# Design review: a minibinder against a VOC domain-containing protein

The target is a VOC domain-containing protein from Gammaproteobacteria.

Target sequence: MIEALHLLVLRCKDIEVTKRFYSFLGLIFEKERHGGGPEHYAAMLSDTVFELYPASSEAYEDNSRIGLTVCEDAILPDALSNLGIPIESQHNFHDSIVYVVEDPDGRKVELAVPAHTKG

Starting binder sequence: NRLEEIREIAKKAAETDDPKDIQEAMDELRALLKEPGLSKVFVYAVYFVLAELEAKFKALEEREQ

Predicted structure:
Amino acid sequence: MIEALHLLVLRCKDIEVTKRFYSFLGLIFEKERHGGGPEHYAAMLSDTVFELYPASSEAYEDNSRIGLTVCEDAILPDALSNLGIPIESQHNFHDSIVYVVEDPDGRKVELAVPAHTKG
Amino acid sequence: NRLEEIREIAKKAAETDDPKDIQEAMDELRALLKEPGLSKVFVYAVYFVLAELEAKFKALEEREQ
Repeated sequence: MIEALHLLVLRCKDIEVTKRFYSFLGLIFEKERHGGGPEHYAAMLSDTVFELYPASSEAYEDNSRIGLTVCEDAILPDALSNLGIPIESQHNFHDSIVYVVEDPDGRKVELAVPAHTKG
Repeated sequence: NRLEEIREIAKKAAETDDPKDIQEAMDELRALLKEPGLSKVFVYAVYFVLAELEAKFKALEEREQ
């Protein structure tokens, strides 16, 4: 049966802009090219390969949602605001505060941050 | 293309240490954000360059102290 998510590929209208977005969130990318295919970025997210490929057209649409666990970071909302990344919503889930943002291609990205015990 | 316009502004601003030139680049980028109908990828590209230029501007001001 399925044991793990091995690979995730995001199609991007501009891989450089989207690379900057996920690099801000802590991913470390390397630029790659396989054979005659397009240049793309690859990062390791735990044991998952996280890749950014160019989209086939400017009309590309992807309304998928990605959930990411982030380390405890009380300054995350301020850091997002300083980069002009609006927090679309937030909610509590178990012992985490979940912030919802959009990536440059319009995907919803959930950022689950462990809540402080003292707040 | 519009993204290349932003990249050219960033390149020219990286080649100078004159705070006036950096301020002009930031003002140009902020003016672009006032246009209607901007794509999200374009807006993100502008904000990422603005963040870099603001950090450079502050670093140059601190060296003057």

Every structure and binding outcome here is computed, and none has been measured.

## Helix 3 aromatics and the helix 1 edge

The first candidate carries Y44F on helix 3, and predicted binding goes down relative to the starting design. Binder Y44 rests against target F21, I85, D103 and P104 and hydrogen-bonds to the backbone of target E102. Phenylalanine keeps the ring but lacks the hydroxyl, and the binder can no longer be placed reliably, which suggests that the hydrogen bond matters. The starting design remains the current lead.

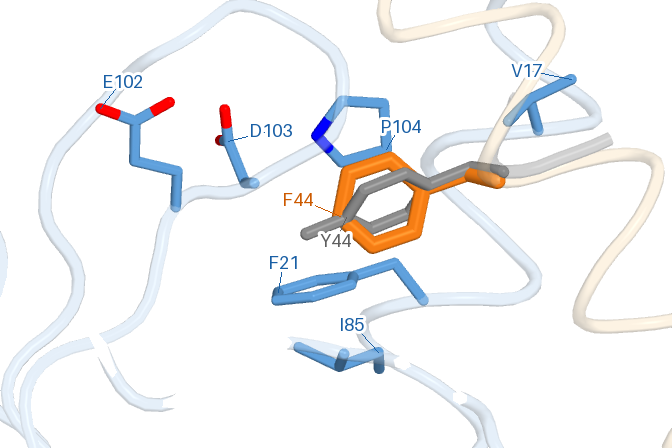
Y44F, with the old side chain in gray, the new one in orange, and target V17, F21, I85, E102, D103 and P104 in blue. Only one of the repeated predictions is pictured each time, with dashes for its possible hydrogen bonds; some don't hold up in repeat predictions, and the text doesn't count them.

I read the next candidate, L3F on helix 1 with E24K on helix 2, as a predicted loss for binding. Binder L3 lies against target D14, while binder E24 has no lasting contact. The mutant's position on the target is uncertain. A rigid ring may fit poorly beside D14, but the two mutations are not separated here, and the pair is dropped.

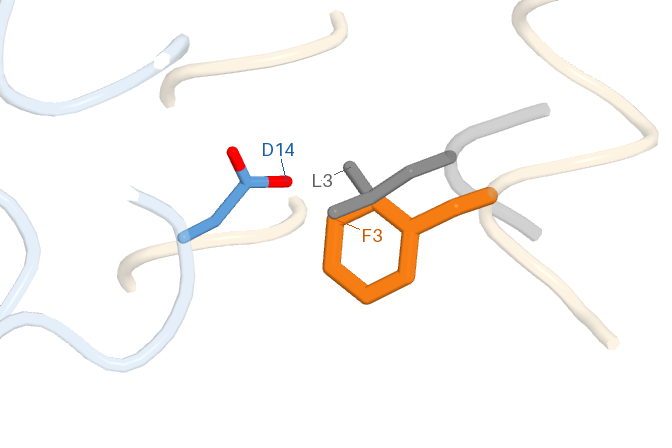
L3F beside target D14.

Y44I leaves the binder's modelled hold looser than the current lead's. Isoleucine is hydrophobic, but it has neither the flat ring that meets target F21 and P104 nor the hydroxyl to reach the E102 backbone. No dependable binding arrangement emerges, so hydrophobicity alone seems insufficient here.

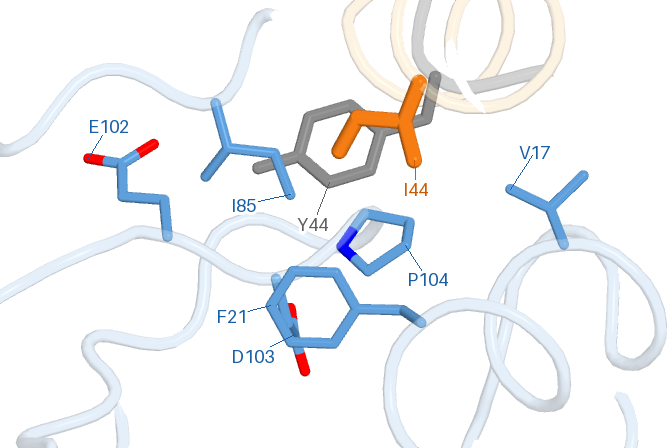
Y44I among target V17, F21, I85, E102, D103 and P104.

With F48M, one turn further along helix 3, expected binding falls. Binder F48 sits against target R20, F21 and L83, whereas the methionine variant has no well-defined placement. A flexible side chain probably covers this largely nonpolar patch less well than a broad ring does.

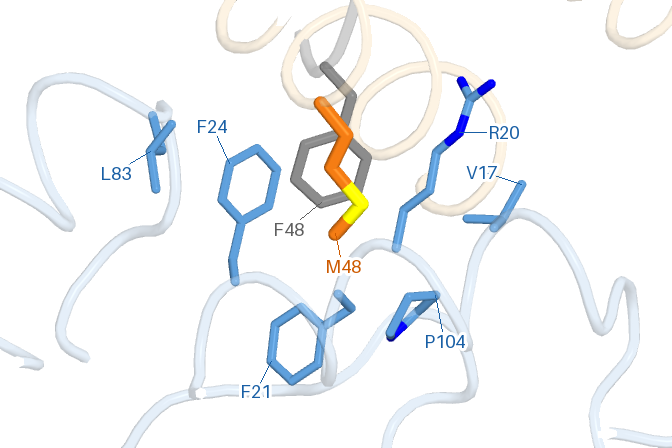
F48M with target V17, R20, F21, F24, L83 and P104.

R7K with F48Y counts, in my view, as a computed loss. Binder R7, on helix 1, forms a salt bridge with target D14, and lysine keeps the charge with less reach. Tyrosine adds a hydroxyl to the ring near target F21 and L83, where burying it could be costly. The new contacts are too uncertain to implicate either mutation, and the starting design stays in front.

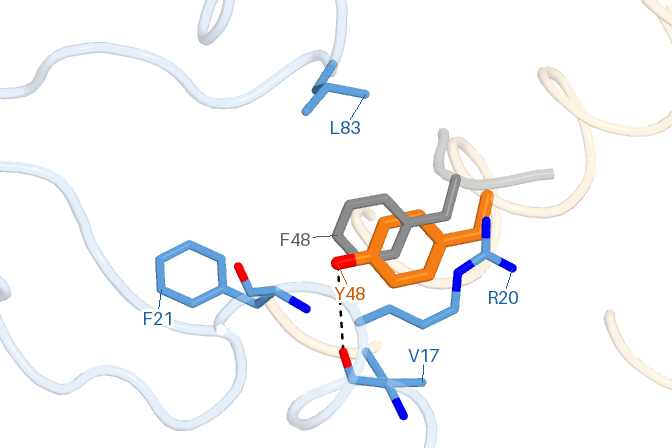
F48Y near target V17, R20, F21 and L83.

## The length of helix 3 and the target's G84 loop

Together, E24K and E54K leave the predicted hold tighter than the current lead's. Binder position 24 makes no lasting contact before or after. On helix 3, binder E54 has no regular partner, and K54 only grazes target N82. Elsewhere, binder Y47 gains a hydrogen bond to the backbone of target G84. Removing negative charge may suit a target that is acidic overall, but the contacts explain little, and neither mutation can take sole credit. Both are carried forward in the new lead.

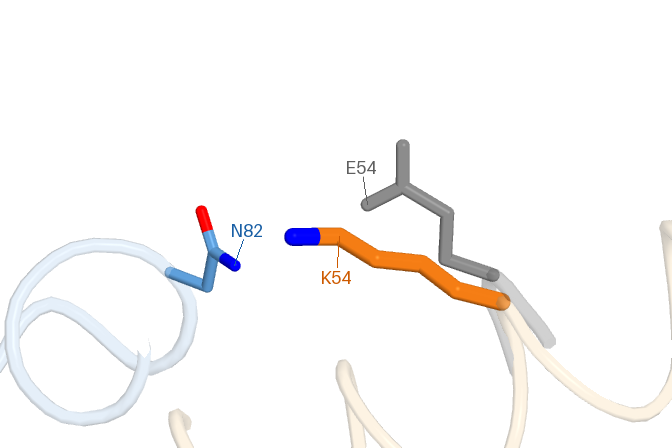
E54K next to target N82.

When K40F and V41F are made at the start of helix 3, predicted binding drops sharply. Binder K40 lies along target E102 and P104 and forms a salt bridge with E102, while binder V41 fits against target V17 and P104. The mutant finds no clear place on the target. The lost charge pair, crowding by the large rings, or both could be responsible.

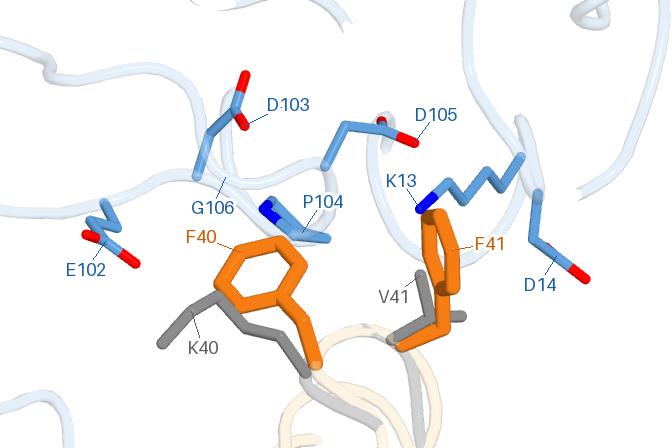
K40F and V41F laid onto the earlier design's pose, with target K13, D14, E102, P104 and G106 among the residues drawn.

I take A51F with E52R, further down helix 3, to be a large loss for modelled binding. Binder A51 just brushes target L83, and binder E52 forms a salt bridge with target R20. Phenylalanine may need more room than is available, and arginine would set a positive charge against R20. Both are inferences, since the mutant complex is poorly defined.

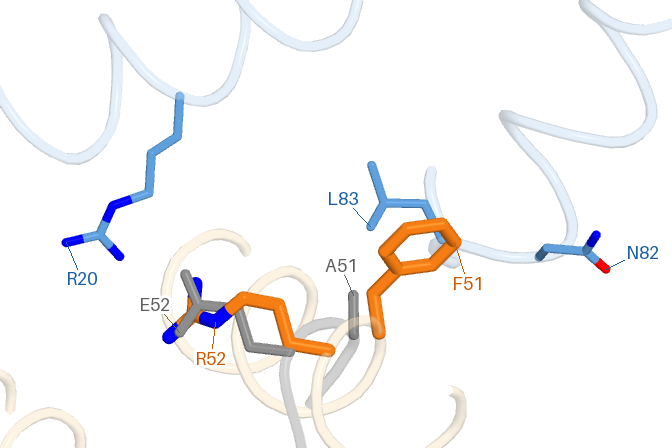
A51F and E52R with target R20, N82 and L83.

Y47W with E52R loosens the expected hold compared with the current lead. Binder Y47, in the middle of helix 3, touches target G84 and hydrogen-bonds to its backbone. W47 loses that bond but spreads across target G84, I85 and P86. Meanwhile, binder R52 sits close to target R20, replacing a salt bridge with like charges. That repulsion is a plausible cause, though the tryptophan's own effect is unknown. Neither mutation is kept.

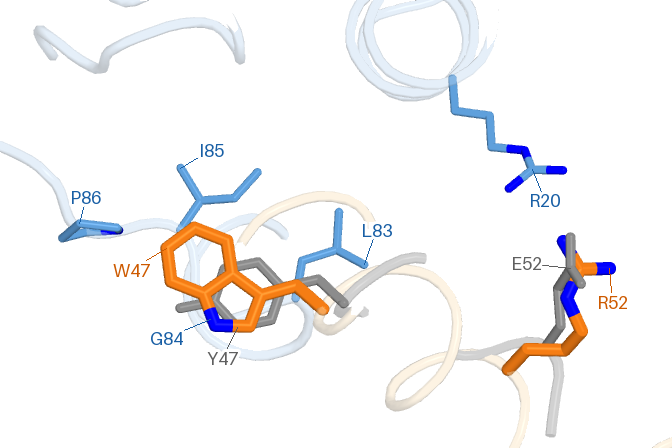
Y47W and E52R with target R20, L83, G84, I85 and P86.

With K40A and F48Q, computed binding goes down steeply. Alanine cannot make the salt bridge from binder K40 to target E102, and glutamine puts a polar amide where binder F48 meets target F21 and L83. The binder's placement becomes unreliable. Separate parts of the interface change at once, so the cost cannot be divided between them.

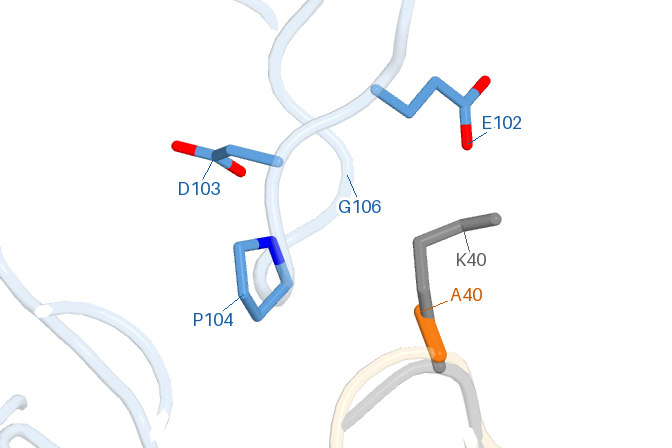
K40A laid onto the earlier design's pose, beside target E102, D103, P104 and G106.

The way I see it, Y47N is a large predicted gain for binding. Binder N47 still touches target G84, although the tyrosine's hydrogen bond is gone. The new contacts appear next door, where binder F48 now reaches target V17 and I85 and its backbone hydrogen-bonds to target R20. The smaller side chain at 47 may let the helix settle so that F48 sits more fully in its patch. As the only mutation, Y47N earns the credit, and this candidate becomes the current lead.

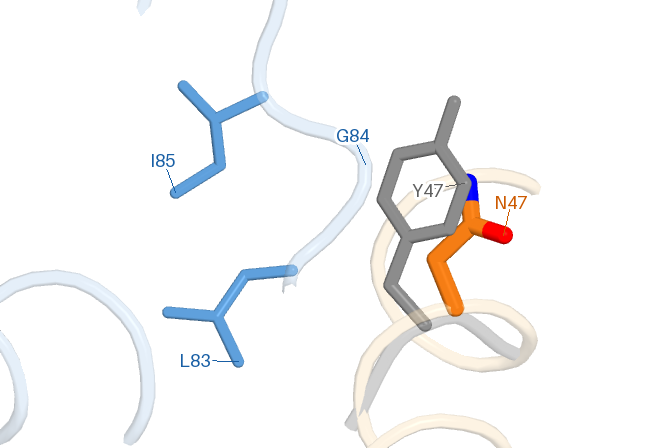
Y47N beside target L83, G84 and I85.

## The flanks of the interface and target R20

L3F with A51G leaves the modelled hold far looser. In the current lead, binder L3 touches target D14 and binder A51 rests on target L83. Glycine removes the methyl group that meets L83 and tends to destabilize helices, while phenylalanine adds bulk beside D14. The mutant has no trustworthy placement. L3F again appears in a losing pair, but its own effect is not isolated.

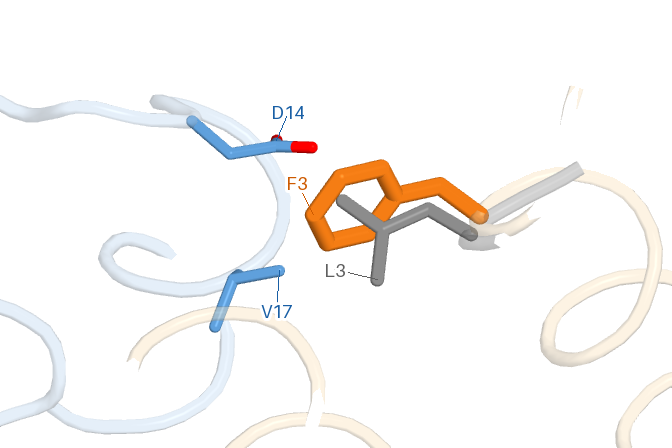
L3F near target D14 and V17.

What happens with K40R and E52R is that predicted binding falls a long way. Binder K40 and E52 form salt bridges with target E102 and R20, respectively, and no new contacts can be assigned with confidence. K40R keeps its charge while E52R reverses it, so I suspect the latter more, although the bulkier arginine at 40 could also contribute.

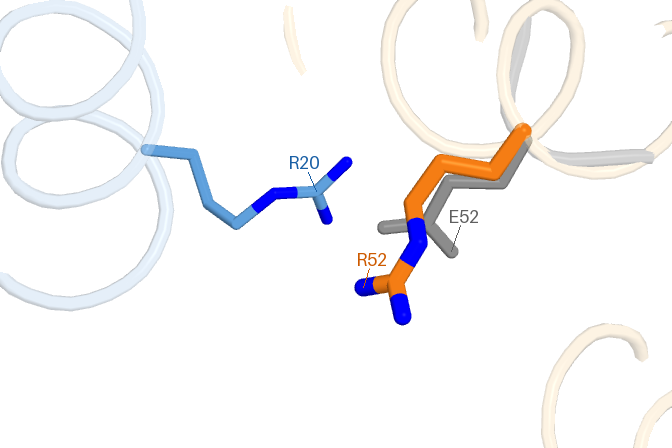
E52R laid onto the earlier design's pose, next to target R20.

Y44K with E52Q amounts to a heavy loss in expected binding. Lysine replaces the binder ring that lies among target F21, I85 and E102 to P104, along with the hydroxyl that bonds to the E102 backbone. Glutamine removes the charge that pairs with target R20. Either could explain why the binder no longer settles in a clear position.

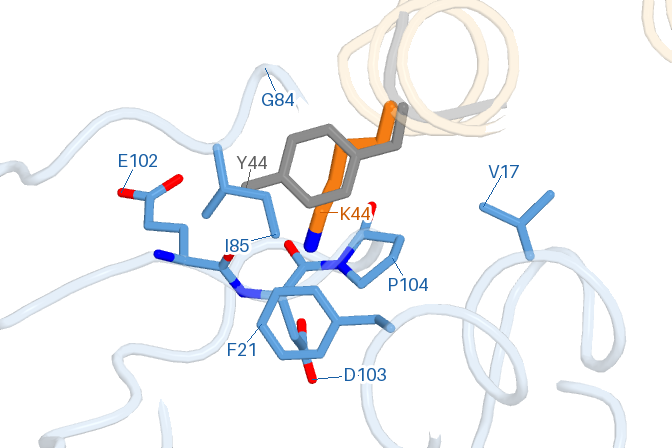
Y44K laid onto the earlier design's pose, among target V17, F21, G84, I85, E102, D103 and P104.

F42E and V49D, both on helix 3, tighten the computed hold relative to the current lead. Binder V49 only skims target R20, but D49 forms a salt bridge with it alongside binder E52. Arginine's broad charged group can engage more than one carboxylate, making this the likeliest source of the gain. Binder position 42 has no lasting contact in either form, and binder K40 picks up a contact with target G106. The mutations are not tested apart, and both enter the new lead.

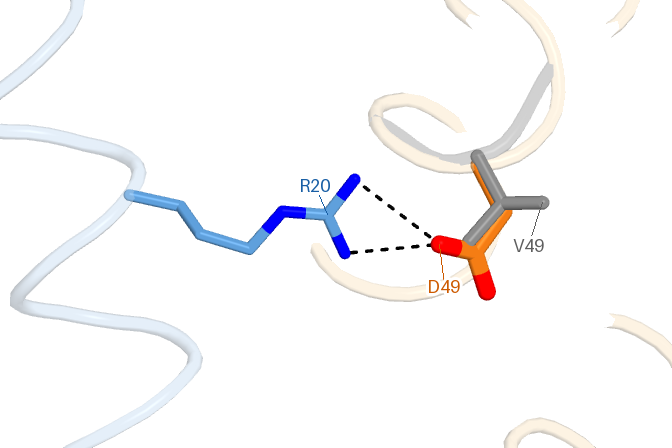
V49D beside target R20.

With D49R and E52K, predicted binding plunges. Both of the binder's acidic partners for target R20 become positive, and the resulting complex is ill-defined. Attraction presumably turns to repulsion, consistent with the other candidates that reverse the charge at 52.

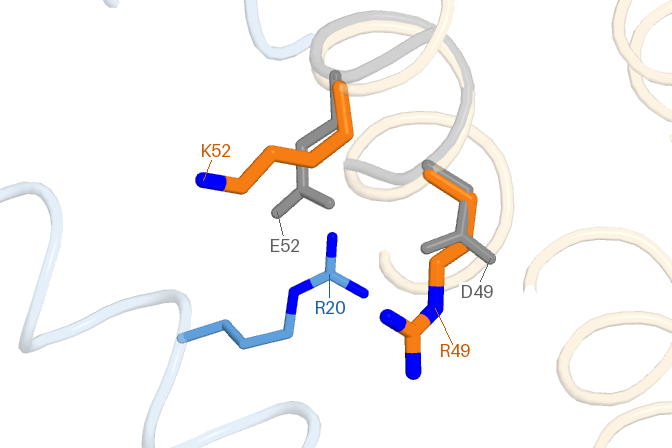
D49R and E52K laid onto the earlier design's pose, with target R20.

## The surface outside the contact face

To my eye, P19L on helix 2 with E62A near the end of helix 3 is a non-event for modelled binding. Neither binder position keeps contact with the target before or after, which probably explains why the result is about the same. The current lead is retained.

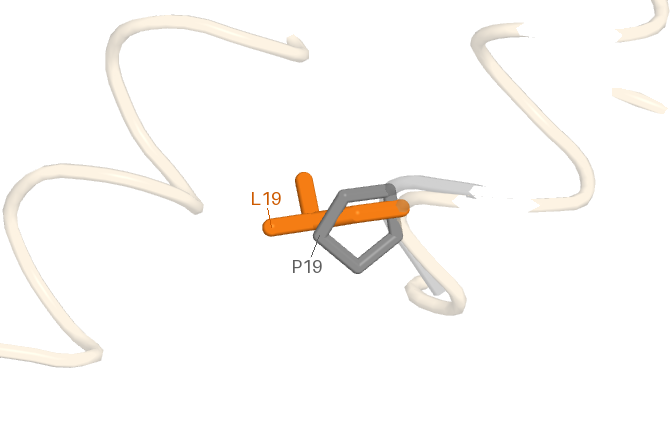
P19L, with no target residue close enough to be drawn.

E15K on helix 1 with P19L leaves the predicted hold about where it was. Neither the old nor the new side chains engage the target consistently. Swapping a glutamate for lysine brings no evident benefit in this pairing, which argues against overall charge as a simple rule. These mutations are not carried forward.

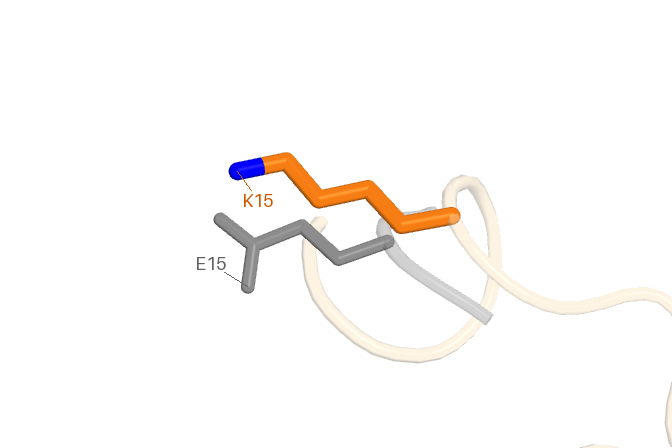
E15K, with no target residue near enough to appear.

## The whole interface

The best design overall carries E24K, F42E, Y47N, V49D and E54K. It is predicted to bind far better than the starting design, and its interface is modelled with confidence.

Final binder sequence: NRLEEIREIAKKAAETDDPKDIQKAMDELRALLKEPGLSKVEVYAVNFDLAELKAKFKALEEREQ

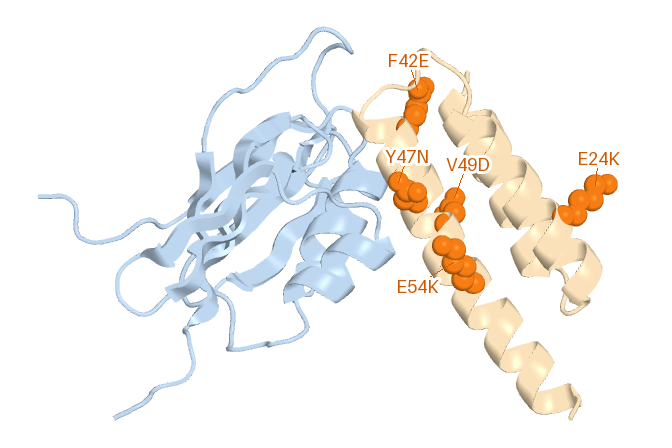
The whole final complex, with the target in pale blue, the binder in pale orange, and the side chains that differ from the start as orange spheres.

The predictions favor a binder that presents two aromatic residues from helix 3. Position 44 does best as tyrosine, with its ring against target F21, I85 and P104 and a hydrogen bond to the E102 backbone. Position 48 does best as phenylalanine, covering target V17, R20, F21, F24, L83 and I85. Next to it, asparagine is favored over tyrosine at 47, opposite target G84.

Around this core, the favored design matches the target's charges: binder D49 and E52 pair with target R20, binder K40 with target E102, and binder R7 with target D14. Binder L3 and V41 add aliphatic packing. These positions change only in paired mutations, so their individual importance is less certain.

The predictions argue against losing the hydroxyl at binder position 44, losing the ring at 44 or 48, and placing positive charge opposite target R20. More tentatively, they disfavor large rings at binder positions 3, 40, 41 and 51, and glycine at 51.